The surface that the binder covered was mostly helical, a stretch of aromatic and aliphatic side chains with charged residues and loops around it. It belonged to a bacterial protein containing a lipoprotein LPP20-like domain. All structures and binding outcomes described here were computed, not measured.

The target sequence: MISIINKDKKMKSLLLISTSLALIFSGCSSSKPQANLPKGYPDWYLNPPKSDKFIYGVGQAKKQNPSMAKKVAANRARGEISQAVSAKVSTMIKDFMQESGIGENAQALEFNEAVTKTVSSNVLNGSTISKIEQSKDGTIFVLIEMSTEEMKKEAVKAAQNNEALFNEFKARQGFSELEDAINNM

The starting binder, a 68-residue minibinder: NDDDDEKDKRYLIFLKFLLFILNYFDDDNDDDDDDDDDEDQEQTNRKKEILERLIKRAEAEIEARRQQ

Structure prediction before any mutation:
């Protein structure tokens, strides 16, 4: 195994074996076969933007009422965002448990469950329509985005929203410093 | 007593989570805005210092209770 030397900038050793894979993928120009985009589909529908700052979802609907079509398409797009956020929150919680050295105990499990549930439930409130198009046949296509900064804010809010437990914290020495630290997180 | 121990664990978990969040989202900061980052980074570092101090205090309190 030669991965030890190249682990930090692993592109090189992965490049020696996966170089043909990476070169194949780097040759992914507009001439490379994508799935044929059906007529009337926006370019961004099958290939949504990629970003470290946003999570995206797409949806489509065809209804006789255009307002209803937009609502249904947006709800479908939010479903995709909800799944992506749930996966990202699950990963974040696992990383927290590993980094913090908190062992498996009832309080840690309770905390992790409450944060995951609250963030997954609230994420859709921070999402907005980024793009919308209508095809000639009346189908509405929607791209929705959600900021990862909003996910951070929801996670912090979820952590402090057990009002009974937060009232316990008020009695502790240093609460005013704690309150200052969590402002604008 | 068991109730105080549970409260101490919840408090410590909360503090560690806040510190984790500050560190976790720092690694996602890969943008071109350098001018505002220095002031925001100092505020973030100050928040981390506060949380680290509160964590150490909470850990000391828990340890002192266990030695009773």

The binder's first helix laid Phe14, Phe17, Phe20, Ile21 and Phe25 across target residues that included Met92, Phe96, Phe111 and Phe169. Its second helix ran along the target's C-terminal stretch, from Arg172 onward. Each candidate was made from the best design so far, the incumbent, and judged against it.

The first candidate was L18Y+I50E. Binder Leu18 had rested against the target's Val156, Ile182 and Met185, and binder Ile50 against Glu177 and Ala181. The predicted effect was strongly negative. The complex could not be modelled with confidence, so there were no new contacts to read. A bulky phenol may have crowded a nonpolar pocket, or the new carboxylate may have been repelled by target Glu177, but the pairing left the cause open.

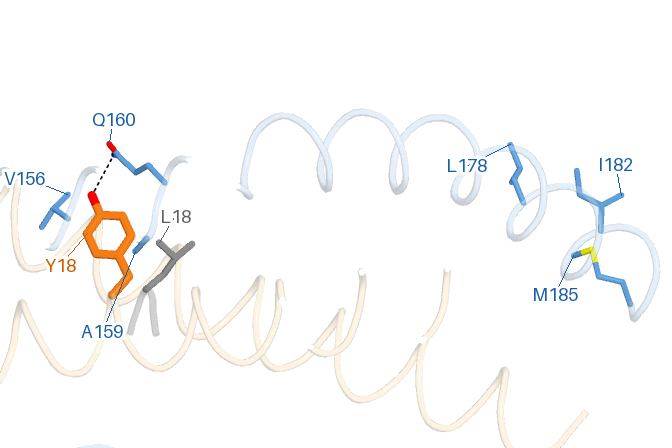
L18Y is shown with the target's Val156, Ile182, Met185 and their neighbours, with the old side chain gray, the new one orange and target residues blue. The close-ups each come from a single predicted structure, whose polar contacts are dashed; the text goes by what most predictions agree on, which may be fewer bonds.

K16N+F20V changed adjacent turns of the first helix. Binder Lys16 had touched the target's Phe96 and Ile102 and hydrogen-bonded to the backbone of Ser100, while binder Phe20 covered Met92, Asp95, Phe96 and Glu99. Together the edits had a negative predicted effect. Asn16 reached only target Phe96, and Val20 only Met92 and Phe96. New salt bridges formed from binder Lys7 to target Glu168 and from binder Arg10 to target Glu163, but they apparently did not make up for the reach lost with the shorter side chains.

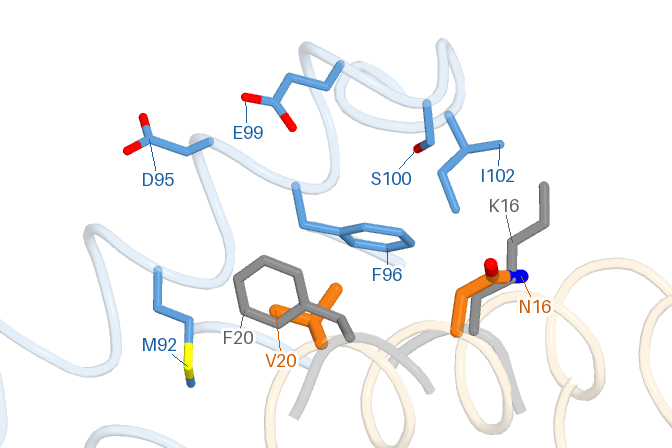
K16N+F20V is shown with the target's Met92, Asp95, Phe96, Glu99, Ser100 and Ile102.

K47I lay in the second helix, where the binder's lysine had leaned on target Ala181 and hydrogen-bonded to the backbone of Asn183 and Asn184. The predicted effect was positive, and this candidate became the incumbent. Ile47 gave up the hydrogen bonds and settled against the target's Ala181, Ile182 and Met185, while binder Tyr11 and Phe14 picked up target Phe175. A branched hydrocarbon probably suited this nonpolar patch better than a flexible, charged chain that is costly to take out of water.

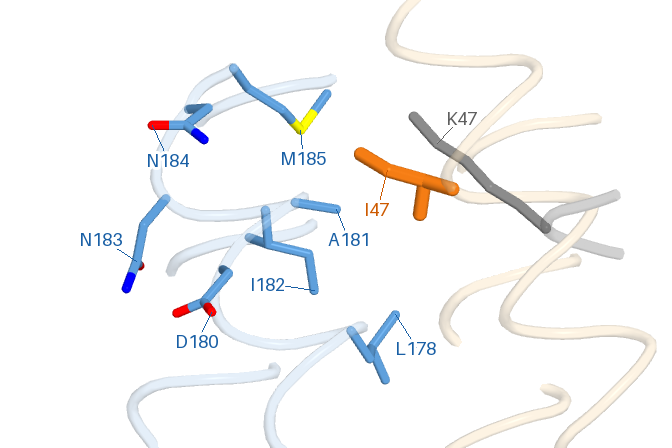
K47I is shown with the target's C-terminal residues, including Ala181, Ile182, Asn183, Asn184 and Met185.

D28E lengthened an acid at the end of the binder's first helix, where Asp28 had been lying against target Asp52. The predicted effect was neutral, and the edit was not kept. Glu28 formed a salt bridge with target Lys88. That looks like a better partner, but an ion pair at the edge of an interface competes with water and may bring little net gain.

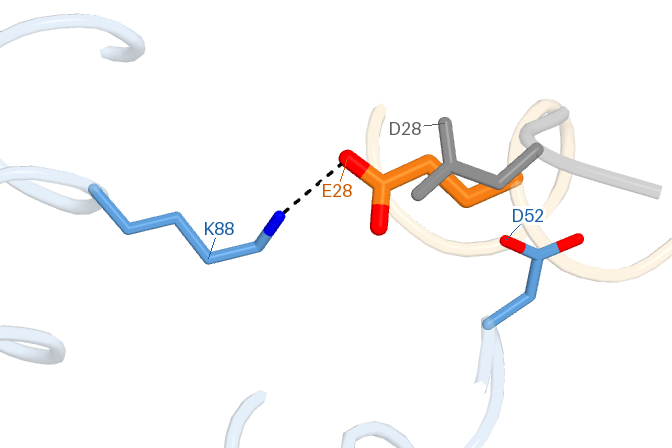
D28E is shown with the target's Asp52 and Lys88.

In L51Y, the residue replaced was a second-helix leucine that sat against target Leu178. Here the predicted effect was large and negative. Tyr51 still touched Leu178, but some way off the binder's Tyr24 and Phe25 lost target Lys88, and its Asp40 lost Glu149, while a few contacts appeared along the first helix. That rearrangement suggested that the ring did not fit the leucine's space and shifted how the helices sat.

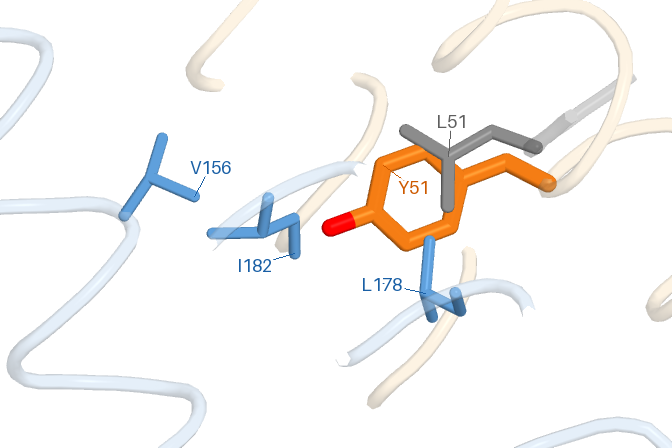
L51Y is shown with the target's Val156, Leu178 and Ile182.

F20Q+I50E put a polar residue in each helix. Binder Phe20 had spanned the target's Met92, Asp95, Phe96 and Glu99, and in the incumbent Ile50 lay on Glu177 and Leu178. The pair's predicted effect was strongly negative. Gln20 kept only target Phe96, Glu50 kept only Leu178, and the salt bridge from binder Arg53 to target Glu177 disappeared. Lost nonpolar cover and an acid placed beside an acid were both plausible causes. Both candidates carrying I50E had fared badly, although neither tested it alone.

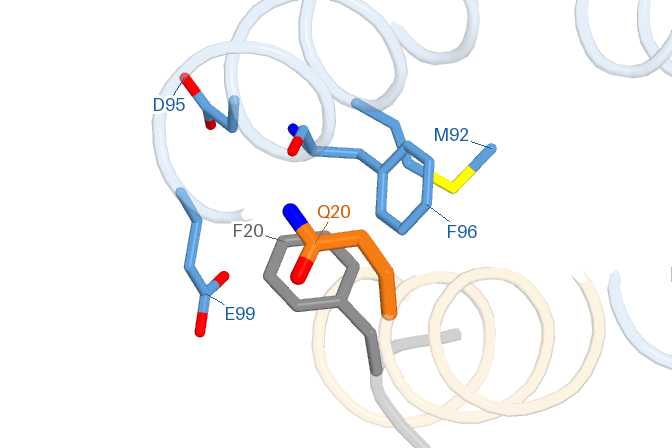
F20Q, one edit of the pair, is shown with the target's Met92, Asp95, Phe96 and Glu99.

F20Y added a hydroxyl to the same binder ring, the one covering target Met92, Asp95, Phe96 and Glu99. Its predicted effect was negligible, so Phe20 stayed. Tyr20 held Met92, Phe96 and Glu99 and let go of Asp95. Set beside the valine and glutamine candidates, this was consistent with a preference for an aromatic ring here, though those two had each carried a second edit.

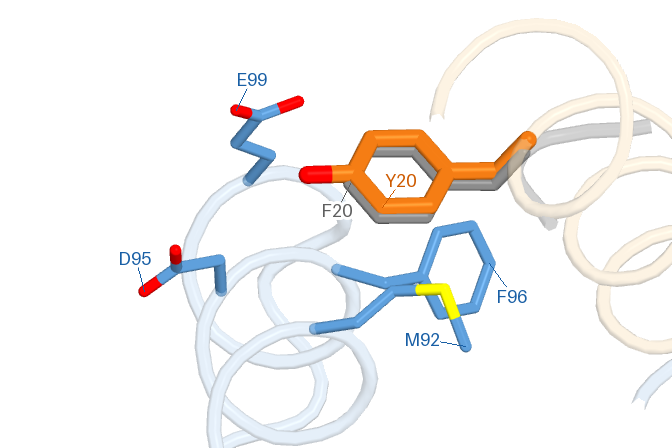
F20Y is shown with the target's Met92, Asp95, Phe96 and Glu99.

I13M replaced a first-helix isoleucine that touched the target's Phe96 and Ile102. The predicted effect was neutral, and the incumbent stood. Met13 kept both contacts and extended to target Phe111, but binder Phe17 lost its own contact with that ring. One side chain seemed simply to have taken over from another.

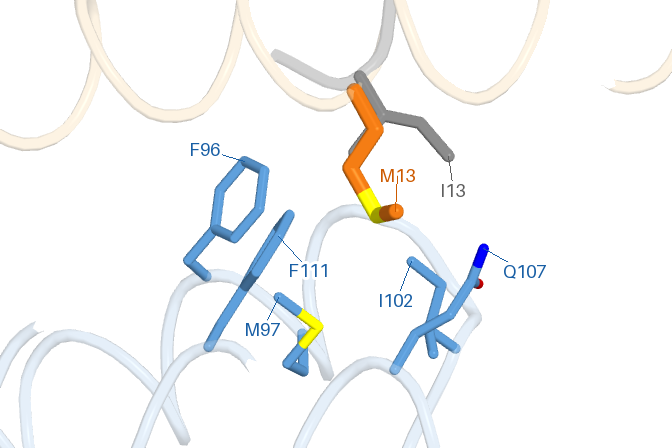
I13M is shown with the target's Phe96, Met97, Ile102, Gln107 and Phe111.

I13Q exchanged that same isoleucine, beside target Phe96 and Ile102, for an amide. This had a positive predicted effect and was carried forward with K47I. Gln13 touched the same target residues, so the contacts did not explain the gain. Perhaps the position was partly exposed, letting the methylenes lie on the target while the polar tip stayed in water.

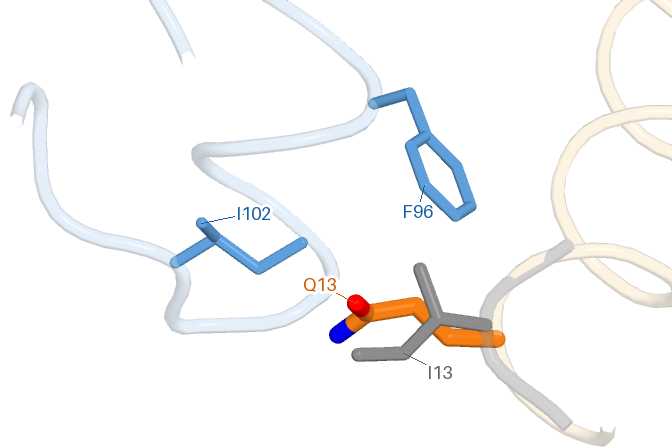
I13Q is shown with the target's Phe96 and Ile102.

L15Y altered a first-helix leucine that only grazed target Leu178. The predicted effect was negative, and by a wide margin. Tyr15 found no lasting contact with the target, and the binder's Tyr11, Phe14 and Lys16 lost target Phe175, Phe169 and Phe96, respectively, although some contacts formed elsewhere. Leu15 may have mattered mainly to the binder's own packing, holding its neighbours in position.

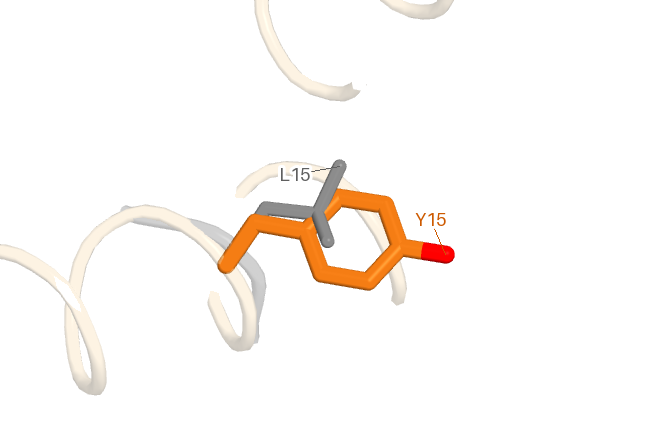
L15Y is shown with the old binder laid onto the new pose, and no target residue is close enough to be drawn.

Q43Y fell early in the second helix, where binder Gln43 hydrogen-bonded to the backbone of target Asn184 and touched Met185. The predicted effect amounted to no real change, and the edit was dropped. Tyr43 merely brushed Asn184. Since the hydrogen bond went at no evident cost, it probably contributed little.

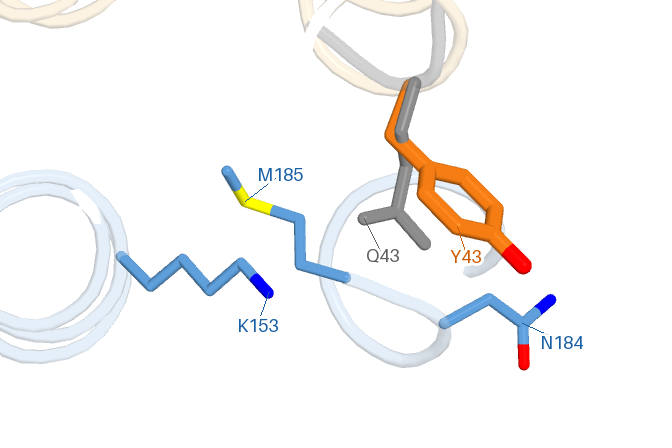
Q43Y is shown with the target's Lys153, Asn184 and Met185.

L18F returned to binder Leu18, which in the incumbent made only light contact with the target's Val156, Ala159, Leu178 and Ile182. A large negative effect was predicted. Phe18 pressed against Val156, Ala159, Gln160 and Ile182, and binder Phe14 lost its contact with target Gln160. The space around the leucine was evidently not a cavity waiting for a ring. Crowding would also fit the earlier candidate with tyrosine here, and this time no hydroxyl or second edit was involved.

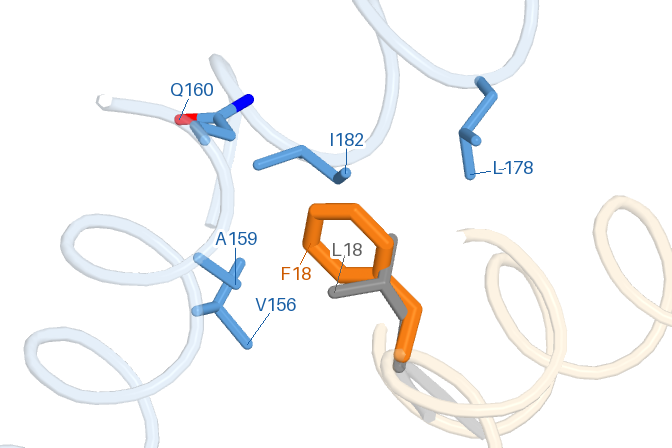
L18F is shown with the target's Val156, Ala159, Gln160, Leu178 and Ile182.

F17W enlarged a binder ring nestled among the target's Ile93, Phe96, Phe111 and Ala159. The predicted effect came out negative. Trp17 retained all those partners and added target Val115, while the salt bridge from binder Arg46 to target Glu177 was lost. The local contacts did not account for the decline, though the indole may have wedged the binder slightly out of place.

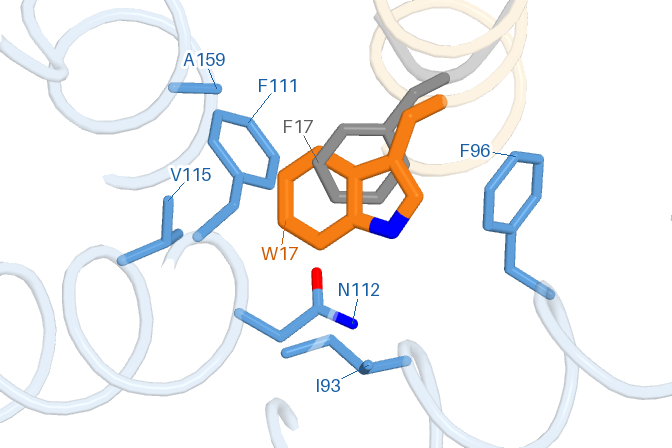
F17W is shown with the target's Ile93, Phe96, Phe111, Asn112, Val115 and Ala159.

D38S+Q43K combined a loop edit with one in the second helix. Binder Asp38 had no persistent target contact, and Gln43 met the backbone of target Asn184 and touched Met185. The predicted effect was positive, and both edits passed into the incumbent. Ser38 stayed clear of the target, while Lys43 kept the backbone hydrogen bond and lay against Asn184 instead of Met185. Both edits made a very acidic binder less negative, which may have helped near the target's acids and its C-terminus, but neither could be credited separately.

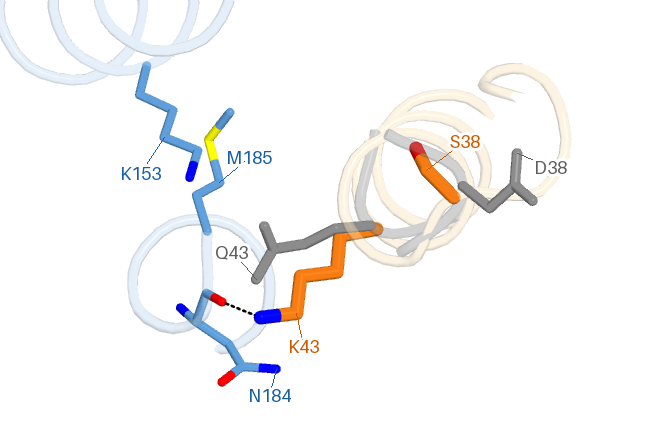
D38S+Q43K is shown with the target's Lys153, Asn184 and Met185.

K7A+T44S trimmed a side chain in each helix. Binder Lys7 had formed a salt bridge with target Glu168, and binder Thr44 a hydrogen bond with target Lys152. For this pair the predicted effect was negative. Ser44 preserved its hydrogen bond, whereas Ala7 made only a backbone hydrogen bond to target Arg172, and binder Arg10 switched from target Glu163 to Glu168. Having one basic residue where two had served these glutamates was a likely cost, though the threonine's lost methyl could also have mattered.

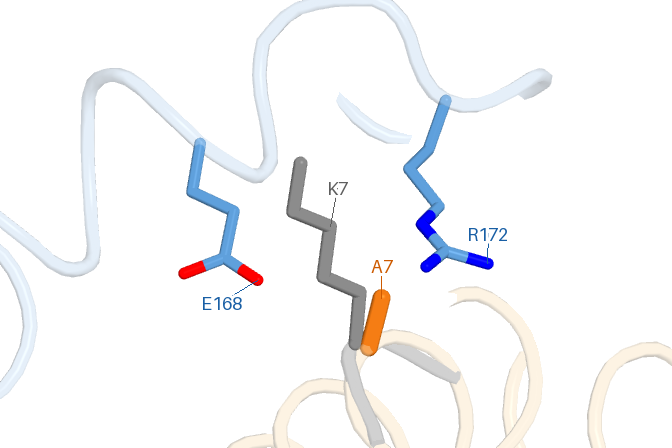
K7A, one edit of the pair, is shown with the target's Glu168 and Arg172.

Q13R put a charge in place of the binder glutamine lying on target Phe96 and Ile102. The predicted effect was essentially nil, and Gln13 remained. Arg13 kept both contacts. Elsewhere, binder Tyr24 traded target Lys88 for a hydrogen bond to Asp95, amid other small shifts. Arginine also has a nonpolar stem and a polar tip, so its parity with glutamine fitted the idea of a partly exposed site.

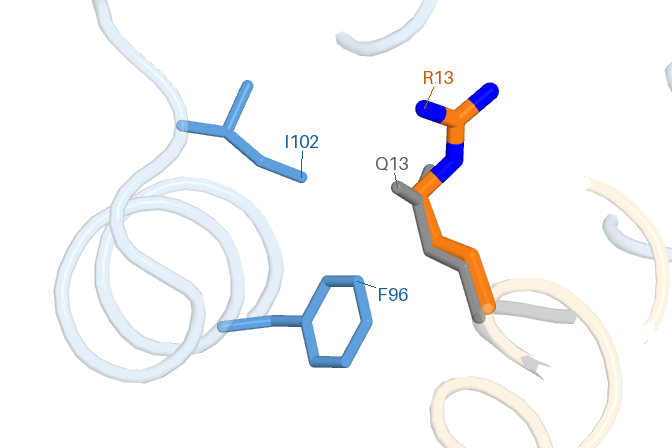
Q13R is shown with the target's Phe96 and Ile102.

The best design overall carried I13Q+D38S+Q43K+K47I. It was predicted to bind far better than the starting design, and its interface was modelled with confidence.

Its sequence: NDDDDEKDKRYLQFLKFLLFILNYFDDDNDDDDDDDDSEDQEKTNRIKEILERLIKRAEAEIEARRQQ

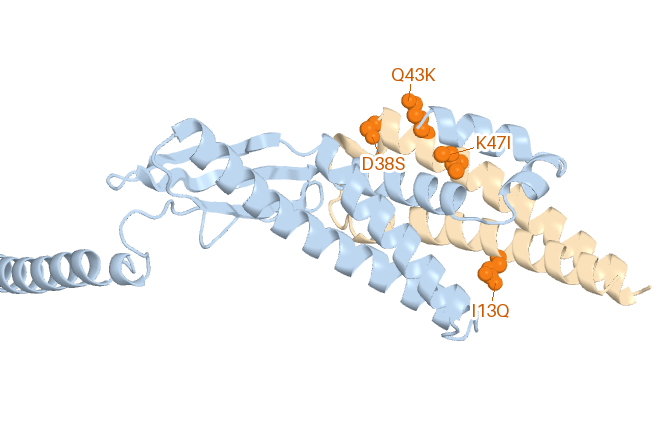
The final complex is shown with the target pale blue, the binder pale orange and the side chains changed by I13Q+D38S+Q43K+K47I as orange spheres.

For this target, the predictions favored a nonpolar core of closely matched size. On the binder's first helix, that meant phenylalanine at 17 against target Ile93, Phe96 and Phe111, and phenylalanine or tyrosine at 20 over Met92 and Phe96. Binder Tyr11 and Phe14 covered target Phe169 and Phe175, and Ile21, Tyr24 and Phe25 covered the region around Met92 and Met151, though none of these was varied. On the second helix, the predictions favored isoleucine at 47 against target Ala181, Ile182 and Met185, with aliphatic side chains retained at 50 and 51 beside Leu178.

Around that core, the predictions favored a long polar side chain at binder position 13 and, with less certainty because the edits came in pairs, lysines at 7, 16 and 43 and serine at 38. They argued against aromatic rings in place of the binder's leucines at 15, 18 and 51, against tryptophan at 17, and probably against an acid at 50 near target Glu177. Extra bulk in the core was repeatedly predicted to weaken binding, even when it touched more of the target.